# Mutating a minibinder against a sigma-70 factor

A tyrosine near the C-terminus of the target, a DNA-directed RNA polymerase sigma-70 factor from Bacteroidota, offers a binder both a ring to rest against and a hydroxyl for hydrogen bonding. The site continues across helices bearing nonpolar and charged side chains. Nothing here is measured in a laboratory: the structures are predicted, and each effect is judged computationally.

Target: MPESAEFIALLSQHRNIIHKVCNLYMDNSEQREDLFQEITLQAWKSYPHFKGDARFSTWLYRVALNTAITYFKKEQRRSAVVLATNFPETSDTPDPVQEQLMAMYKAIATLSKIDKALVMLYLEDYSYQEIGDMLGITANNVAVKMNRVKSRLKEESKKHYEPAQ

Starting three-helix binder: SEAEVLVNWIRSAIRYVREKAKTRQIAMLAIFNAMLILEDYRDNYADTEEEKEIYDELYDELMELYKKKKKKDDDDD

Backbone model:
Amino acid sequence: MPESAEFIALLSQHRNIIHKVCNLYMDNSEQREDLFQEITLQAWKSYPHFKGDARFSTWLYRVALNTAITYFKKEQRRSAVVLATNFPETSDTPDPVQEQLMAMYKAIATLSKIDKALVMLYLEDYSYQEIGDMLGITANNVAVKMNRVKSRLKEESKKHYEPAQ
Amino acid sequence: SEAEVLVNWIRSAIRYVREKAKTRQIAMLAIFNAMLILEDYRDNYADTEEEKEIYDELYDELMELYKKKKKKDDDDD
Repeated sequence: MPESAEFIALLSQHRNIIHKVCNLYMDNSEQREDLFQEITLQAWKSYPHFKGDARFSTWLYRVALNTAITYFKKEQRRSAVVLATNFPETSDTPDPVQEQLMAMYKAIATLSKIDKALVMLYLEDYSYQEIGDMLGITANNVAVKMNRVKSRLKEESKKHYEPAQ
Repeated sequence: SEAEVLVNWIRSAIRYVREKAKTRQIAMLAIFNAMLILEDYRDNYADTEEEKEIYDELYDELMELYKKKKKKDDDDD
């Protein structure tokens, strides 16, 4: 029972991690709330096995990402609904940067769930070692995957370069 | 030149983040895309010292924007 109080305090301190993972995979608040609750449950169930050999934040990222990746098995849901809700309130003149960002977002949506997490963690400025600890792979494997993912995304981004020679 | 095209796109993305991106998610995506273009510029187009200096300036500017958006997220709670 002291573990219950300790867990609740640590989870409260690190809630932003869970929100970031929910935002990566879910587009609406109901789905994000459902995933948040599922991650919380899995973290609670796994906490007795947390030995403190990693930082709580690293462990929580690992639990949250594993839960989210297992929770969502349908990829096509992202293609239609996301476009309807997330983008554009600036309707009059399409900004070329905004059009390129929509293409990039669609390209990221085609990545595997692990590769999406890789992109998110990279953008949060985690080191390759830290990313590897969170994803359960080596830092070298992170570097290989990151180079491959960047190359795919560069190719998709380039499709929208007007007069790219 | 293609080098100038890439630089112009990166600067347009920076302006978009500062002036038009309505959500943190859109801003972070714009920064990420700009960083990809900047890496392409570095690897394939930046040959002269002046072009390498442009890389450094754009990189610093993108990282500053990134840190502002990250810091704002941390401060919201």

Each mutant is compared with the parent sequence, the best design so far. Residues belong to the binder unless marked as the target's.

## S12D and I37M

The S12D, I37M mutant ranks better and becomes the parent sequence. In helix 1, Asp12 only grazes target Val97, as serine does. In helix 2, Met37 keeps isoleucine's contact with target Tyr161. Flexible methionine may fit the ring more comfortably, but neither mutation is tested alone.

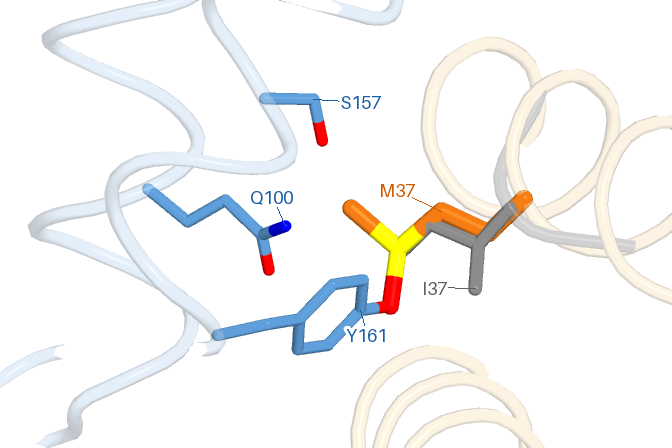
I37M near target Tyr161, with the old side chain gray, the new one orange and target residues blue. Here and below, any dashes link polar atoms that lie close in one sampled model; a bond that most other predictions lack is treated as absent in the text.

## Y16L, N33E and Y66H

Combining Y16L, N33E and Y66H leaves the ranking about level, so the parent sequence stays. Leu16 still meets target Val97 and Leu101. Glu33 keeps a hydrogen bond to target Ser157 but loses the one to target Gln100, while His66 bonds to the backbone of target Leu123. The binder shifts, and gains may offset losses.

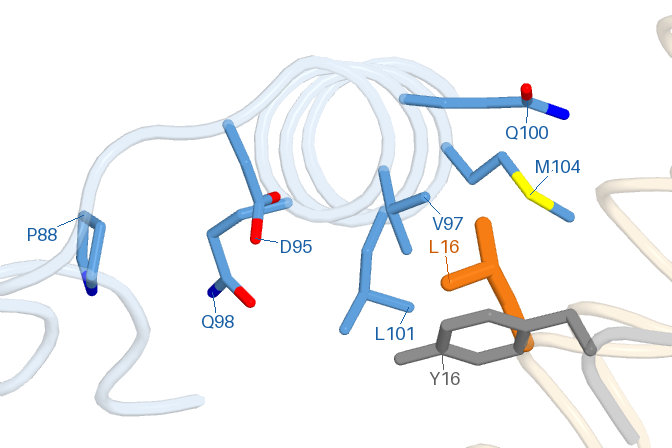
Y16L among target Asp95, Val97, Gln98 and Leu101.

## Y16T, I26V and D73E

With Y16T, I26V and D73E, the mutant ranks far worse and is dropped. Thr16 lacks tyrosine's reach to target Asp95 and Gln98, Val26 moves from target Phe87 and Pro88 to target Tyr105, and Glu73 only brushes target Lys20. As the binder shifts, Leu29 and Ala30 leave target Leu101. Poorer coverage of this nonpolar patch is a plausible cause.

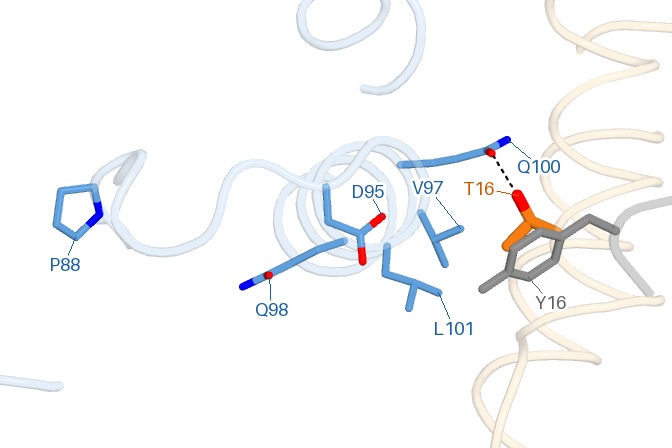
Y16T beside target Asp95, Val97, Gln98 and Leu101.

## L29I, L36K and Y66L

The predicted effect of L29I, L36K and Y66L is strongly negative, and none is kept. The mutant cannot be placed reliably, so its contacts are unknown. In the parent sequence, Leu36 lies against target Met104, Lys150, Leu153 and Lys154. A lysine there might be repelled, although the other mutations may contribute.

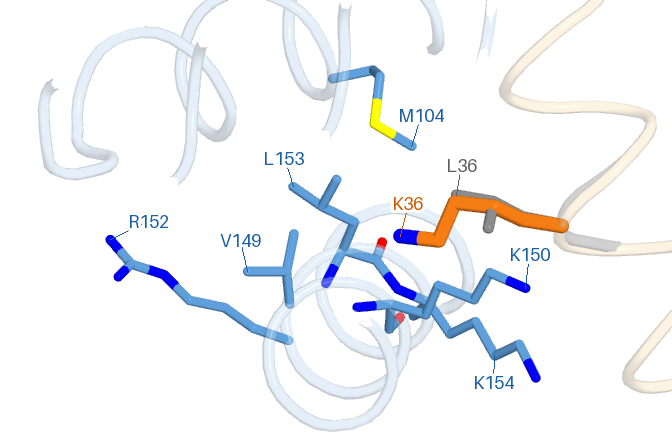
L36K, overlaid on the parent sequence's pose, near target Lys150, Leu153 and Lys154.

## K20R and F32A

Together, K20R and F32A are expected to reduce affinity sharply and are discarded. Arg20 forms a salt bridge with target Asp95. However, Phe32 in helix 2 spans target Tyr122, Leu123 and Leu153, whereas alanine reaches only target Leu123. Losing the ring probably outweighs the new charge pair.

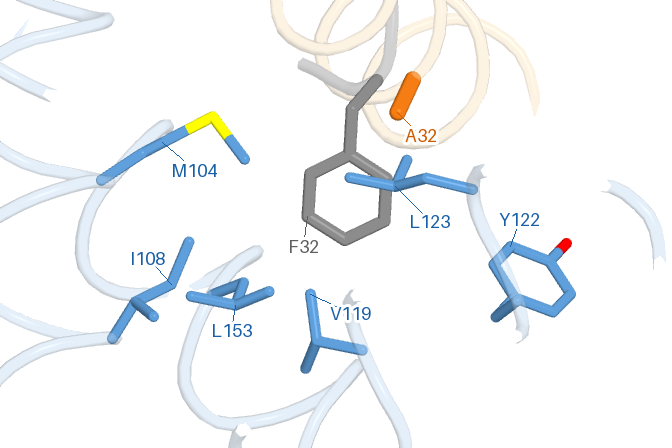
F32A facing target Tyr122, Leu123 and Leu153.

## Q25D

Q25D alone ranks better and is carried forward. Gln25, early in helix 2, has no lasting partner, whereas aspartate forms a salt bridge with target Lys20. Tyr16 also gains a hydrogen bond to target Gln98. These gains appear to outweigh repulsion from nearby target Glu124.

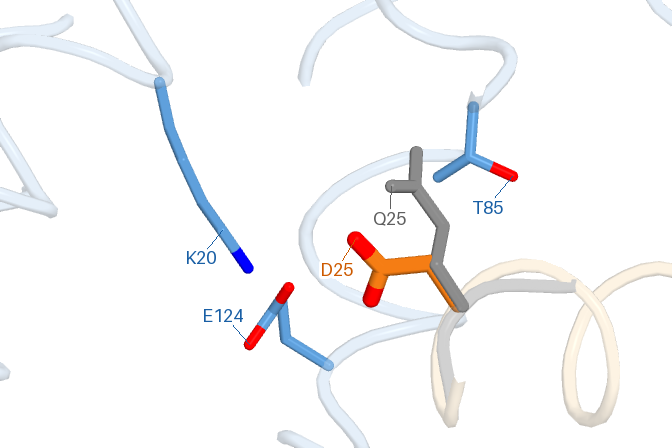
Q25D near target Lys20 and Glu124, with the old binder overlaid on the new pose.

## L36I

The L36I mutant ranks worse, so leucine stays. Leu36 touches target Lys150, Leu153 and Lys154, but isoleucine keeps only the last. Trp9 also loses contacts, despite gains elsewhere. Branching closer to the backbone seems to fit this spot poorly, even at the same size and hydrophobicity.

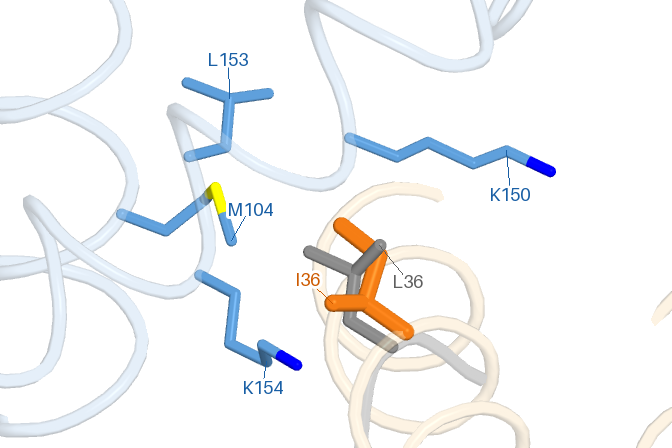
L36I against target Lys150, Leu153 and Lys154.

## D40G

D40G has a negative predicted effect and is not adopted. Asp40, in helix 2, makes a salt bridge with target Lys158 and a hydrogen bond to target Tyr161. Glycine makes neither, which likely explains the drop, and it may also loosen the helix.

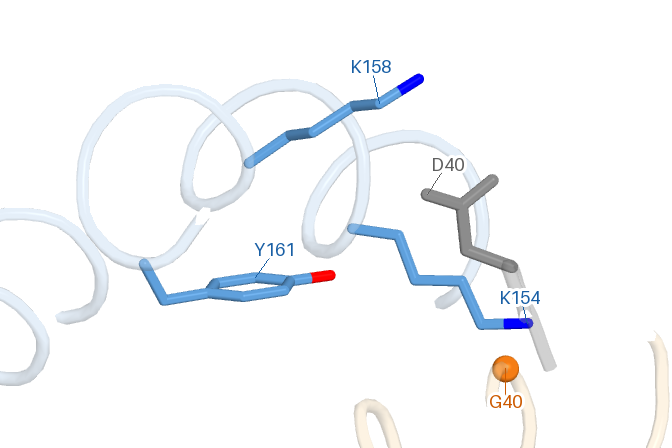
D40G near target Lys154, Lys158 and Tyr161.

## E2Q, A13T and I26T

E2Q, A13T and I26T together are expected to enhance affinity, and all enter the parent sequence. Unlike the unengaged glutamate, Gln2 bonds to the backbone of target Tyr161 and touches target Pro163. Thr13 meets target Val97 more fully than alanine, while Thr26 largely gives up target Phe87. The helix 1 gains may be responsible, but no mutation is isolated.

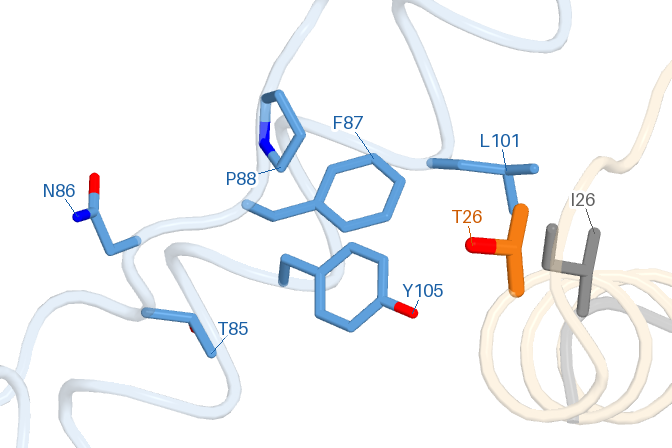
I26T near target Phe87, Leu101 and Tyr105.

## A30L and D40G

Pairing A30L with D40G ranks worse, and the parent sequence stands. Leu30 keeps target Leu101 and adds target Val97, but Gly40 again forfeits target Lys158 and Tyr161. Since D40G was unfavorable alone, the extra packing apparently fails to compensate.

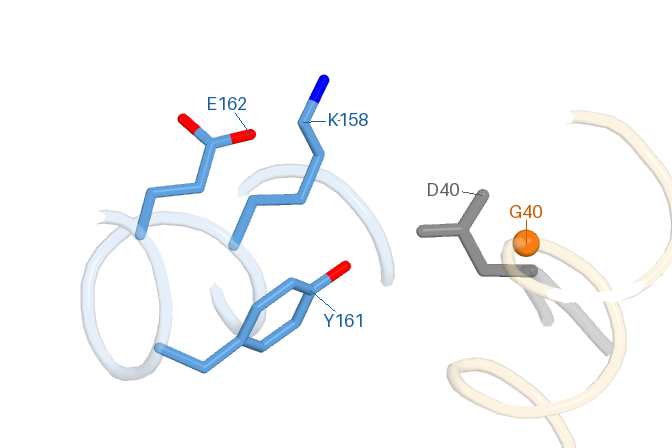
D40G beside target Lys158, Tyr161 and Glu162.

## D25Y and L29Q

The D25Y, L29Q mutant ranks far worse and is set aside. Tyr25 loses the salt bridge to target Lys20 and finds no stable replacement. Gln29 trades target Leu101 for target Met104, bringing a polar amide onto a greasy surface. Either change could be costly.

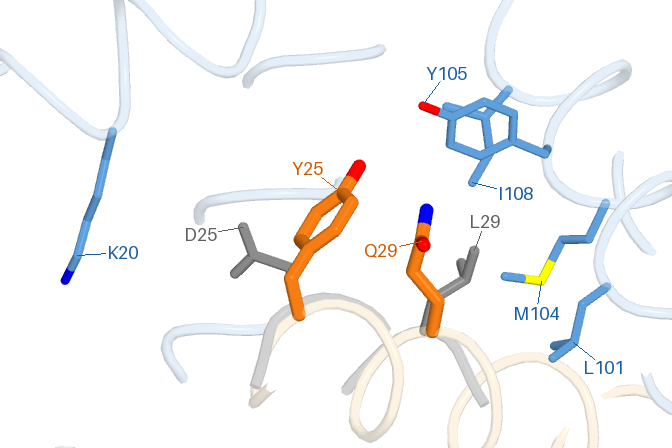
L29Q and D25Y with target Lys20, Leu101, Met104 and Tyr105.

## R24Q, A30G and F32K

For R24Q, A30G and F32K, the predicted effect is strongly negative, and all are rejected. No dependable binding arrangement emerges. The mutations remove the charge paired with target Glu124, the methyl against target Leu101 and the ring beside target Tyr122. Phe32 is again a suspect, though not a proven cause.

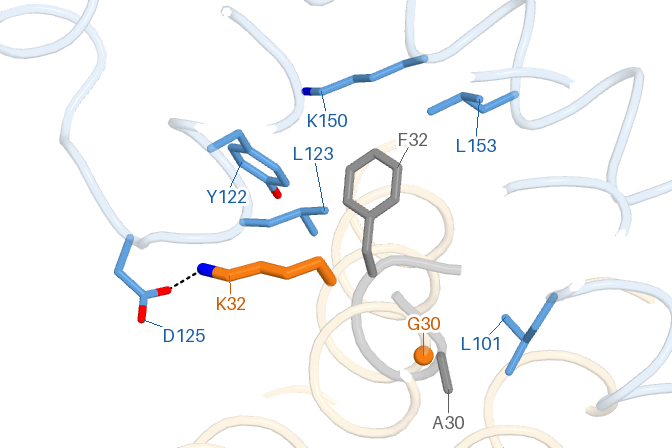
F32K and A30G with target Leu101, Tyr122, Leu123 and Leu153.

## D77Q

D77Q is predicted to be about neutral and is not retained. The binder's last residue skims target Asn16 as aspartate and target Gln13 as glutamine. Such glancing contacts presumably contribute little.

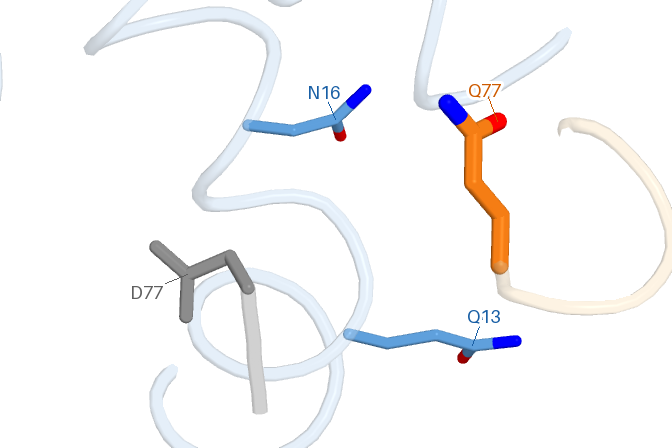
D77Q near target Gln13 and Asn16, with the old binder overlaid on the new pose.

## M28K and Y66K

The predicted effect of M28K with Y66K is positive, and both are kept. Where Met28 hardly reaches target Leu123, Lys28 forms a salt bridge with target Glu124. In helix 3, Lys66 only skirts target Asp125, against which tyrosine rests. Added positive charge plausibly suits this acidic edge, though the lysines' contributions cannot be separated.

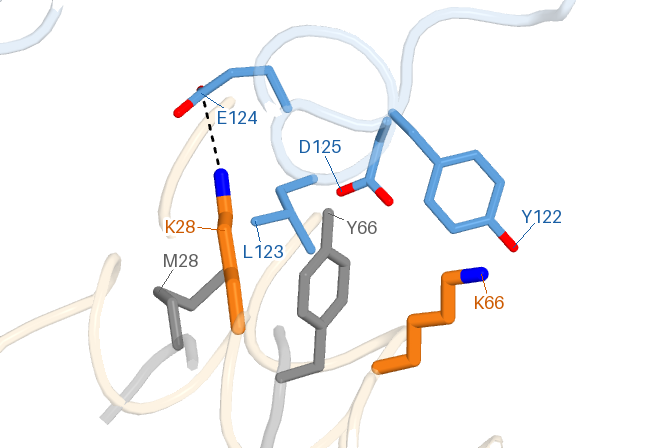
Y66K and M28K beside target Tyr122, Leu123, Glu124 and Asp125.

## K66R and D77S

With K66R and D77S, the ranking is essentially unchanged, and the parent sequence remains. Arg66 gains a salt bridge to target Asp125, while Ser77 loses the one aspartate makes with target Arg55 in the current parent sequence. The effects may cancel, or both may be small.

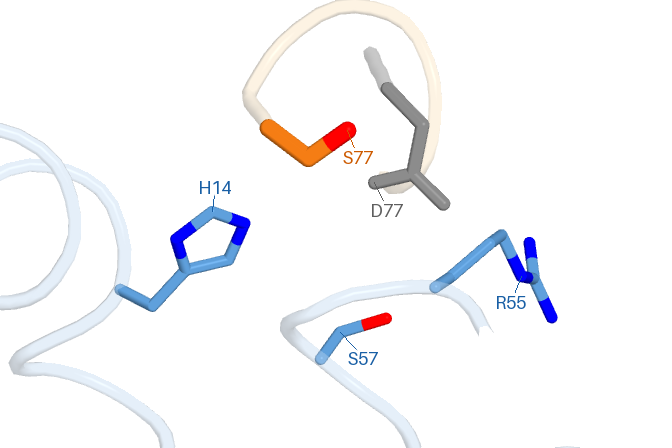
D77S near target His14, Arg55 and Ser57.

## What the target wants

The best design carries E2Q, S12D, A13T, Q25D, I26T, M28K, I37M and Y66K. It ranks far better than the start, and its interface is predicted with confidence.

Final binder: SQAEVLVNWIRDTIRYVREKAKTRDTAKLAIFNAMLMLEDYRDNYADTEEEKEIYDELYDELMELKKKKKKKDDDDD

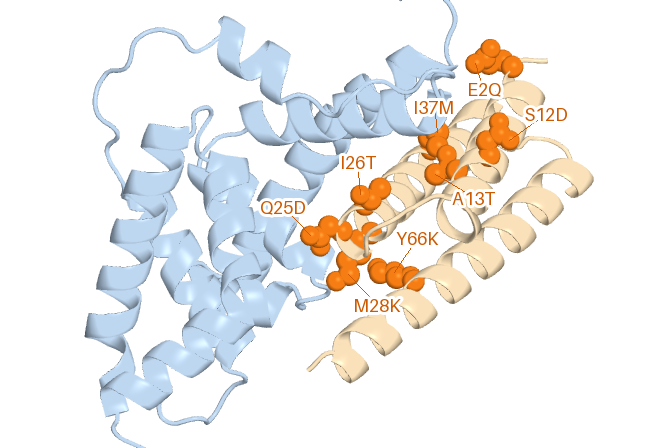
The final complex, with the target pale blue, the binder pale orange and mutated side chains as orange spheres.

The predictions favor a nonpolar center on helix 2: Leu29 and Ala30 against target Leu101, aromatic Phe32 against target Tyr122 and Leu123, and leucine rather than isoleucine at position 36. Among them, Asn33 hydrogen bonds to target Gln100 and Ser157. Trp9 and Met37 cover target Tyr161, while Thr13 and a bulky residue at 16 cover target Val97.

Around this center, they favor complementary charges: Asp25 for target Lys20, Asp40 for target Lys158 and probably Lys28 for target Glu124. Positions 66 and 77 seem more tolerant. They argue against removing the acids at 25 and 40 and, on the evidence of combined mutations only, against losing the ring at 32 or placing polar side chains at 16, 29 and 36.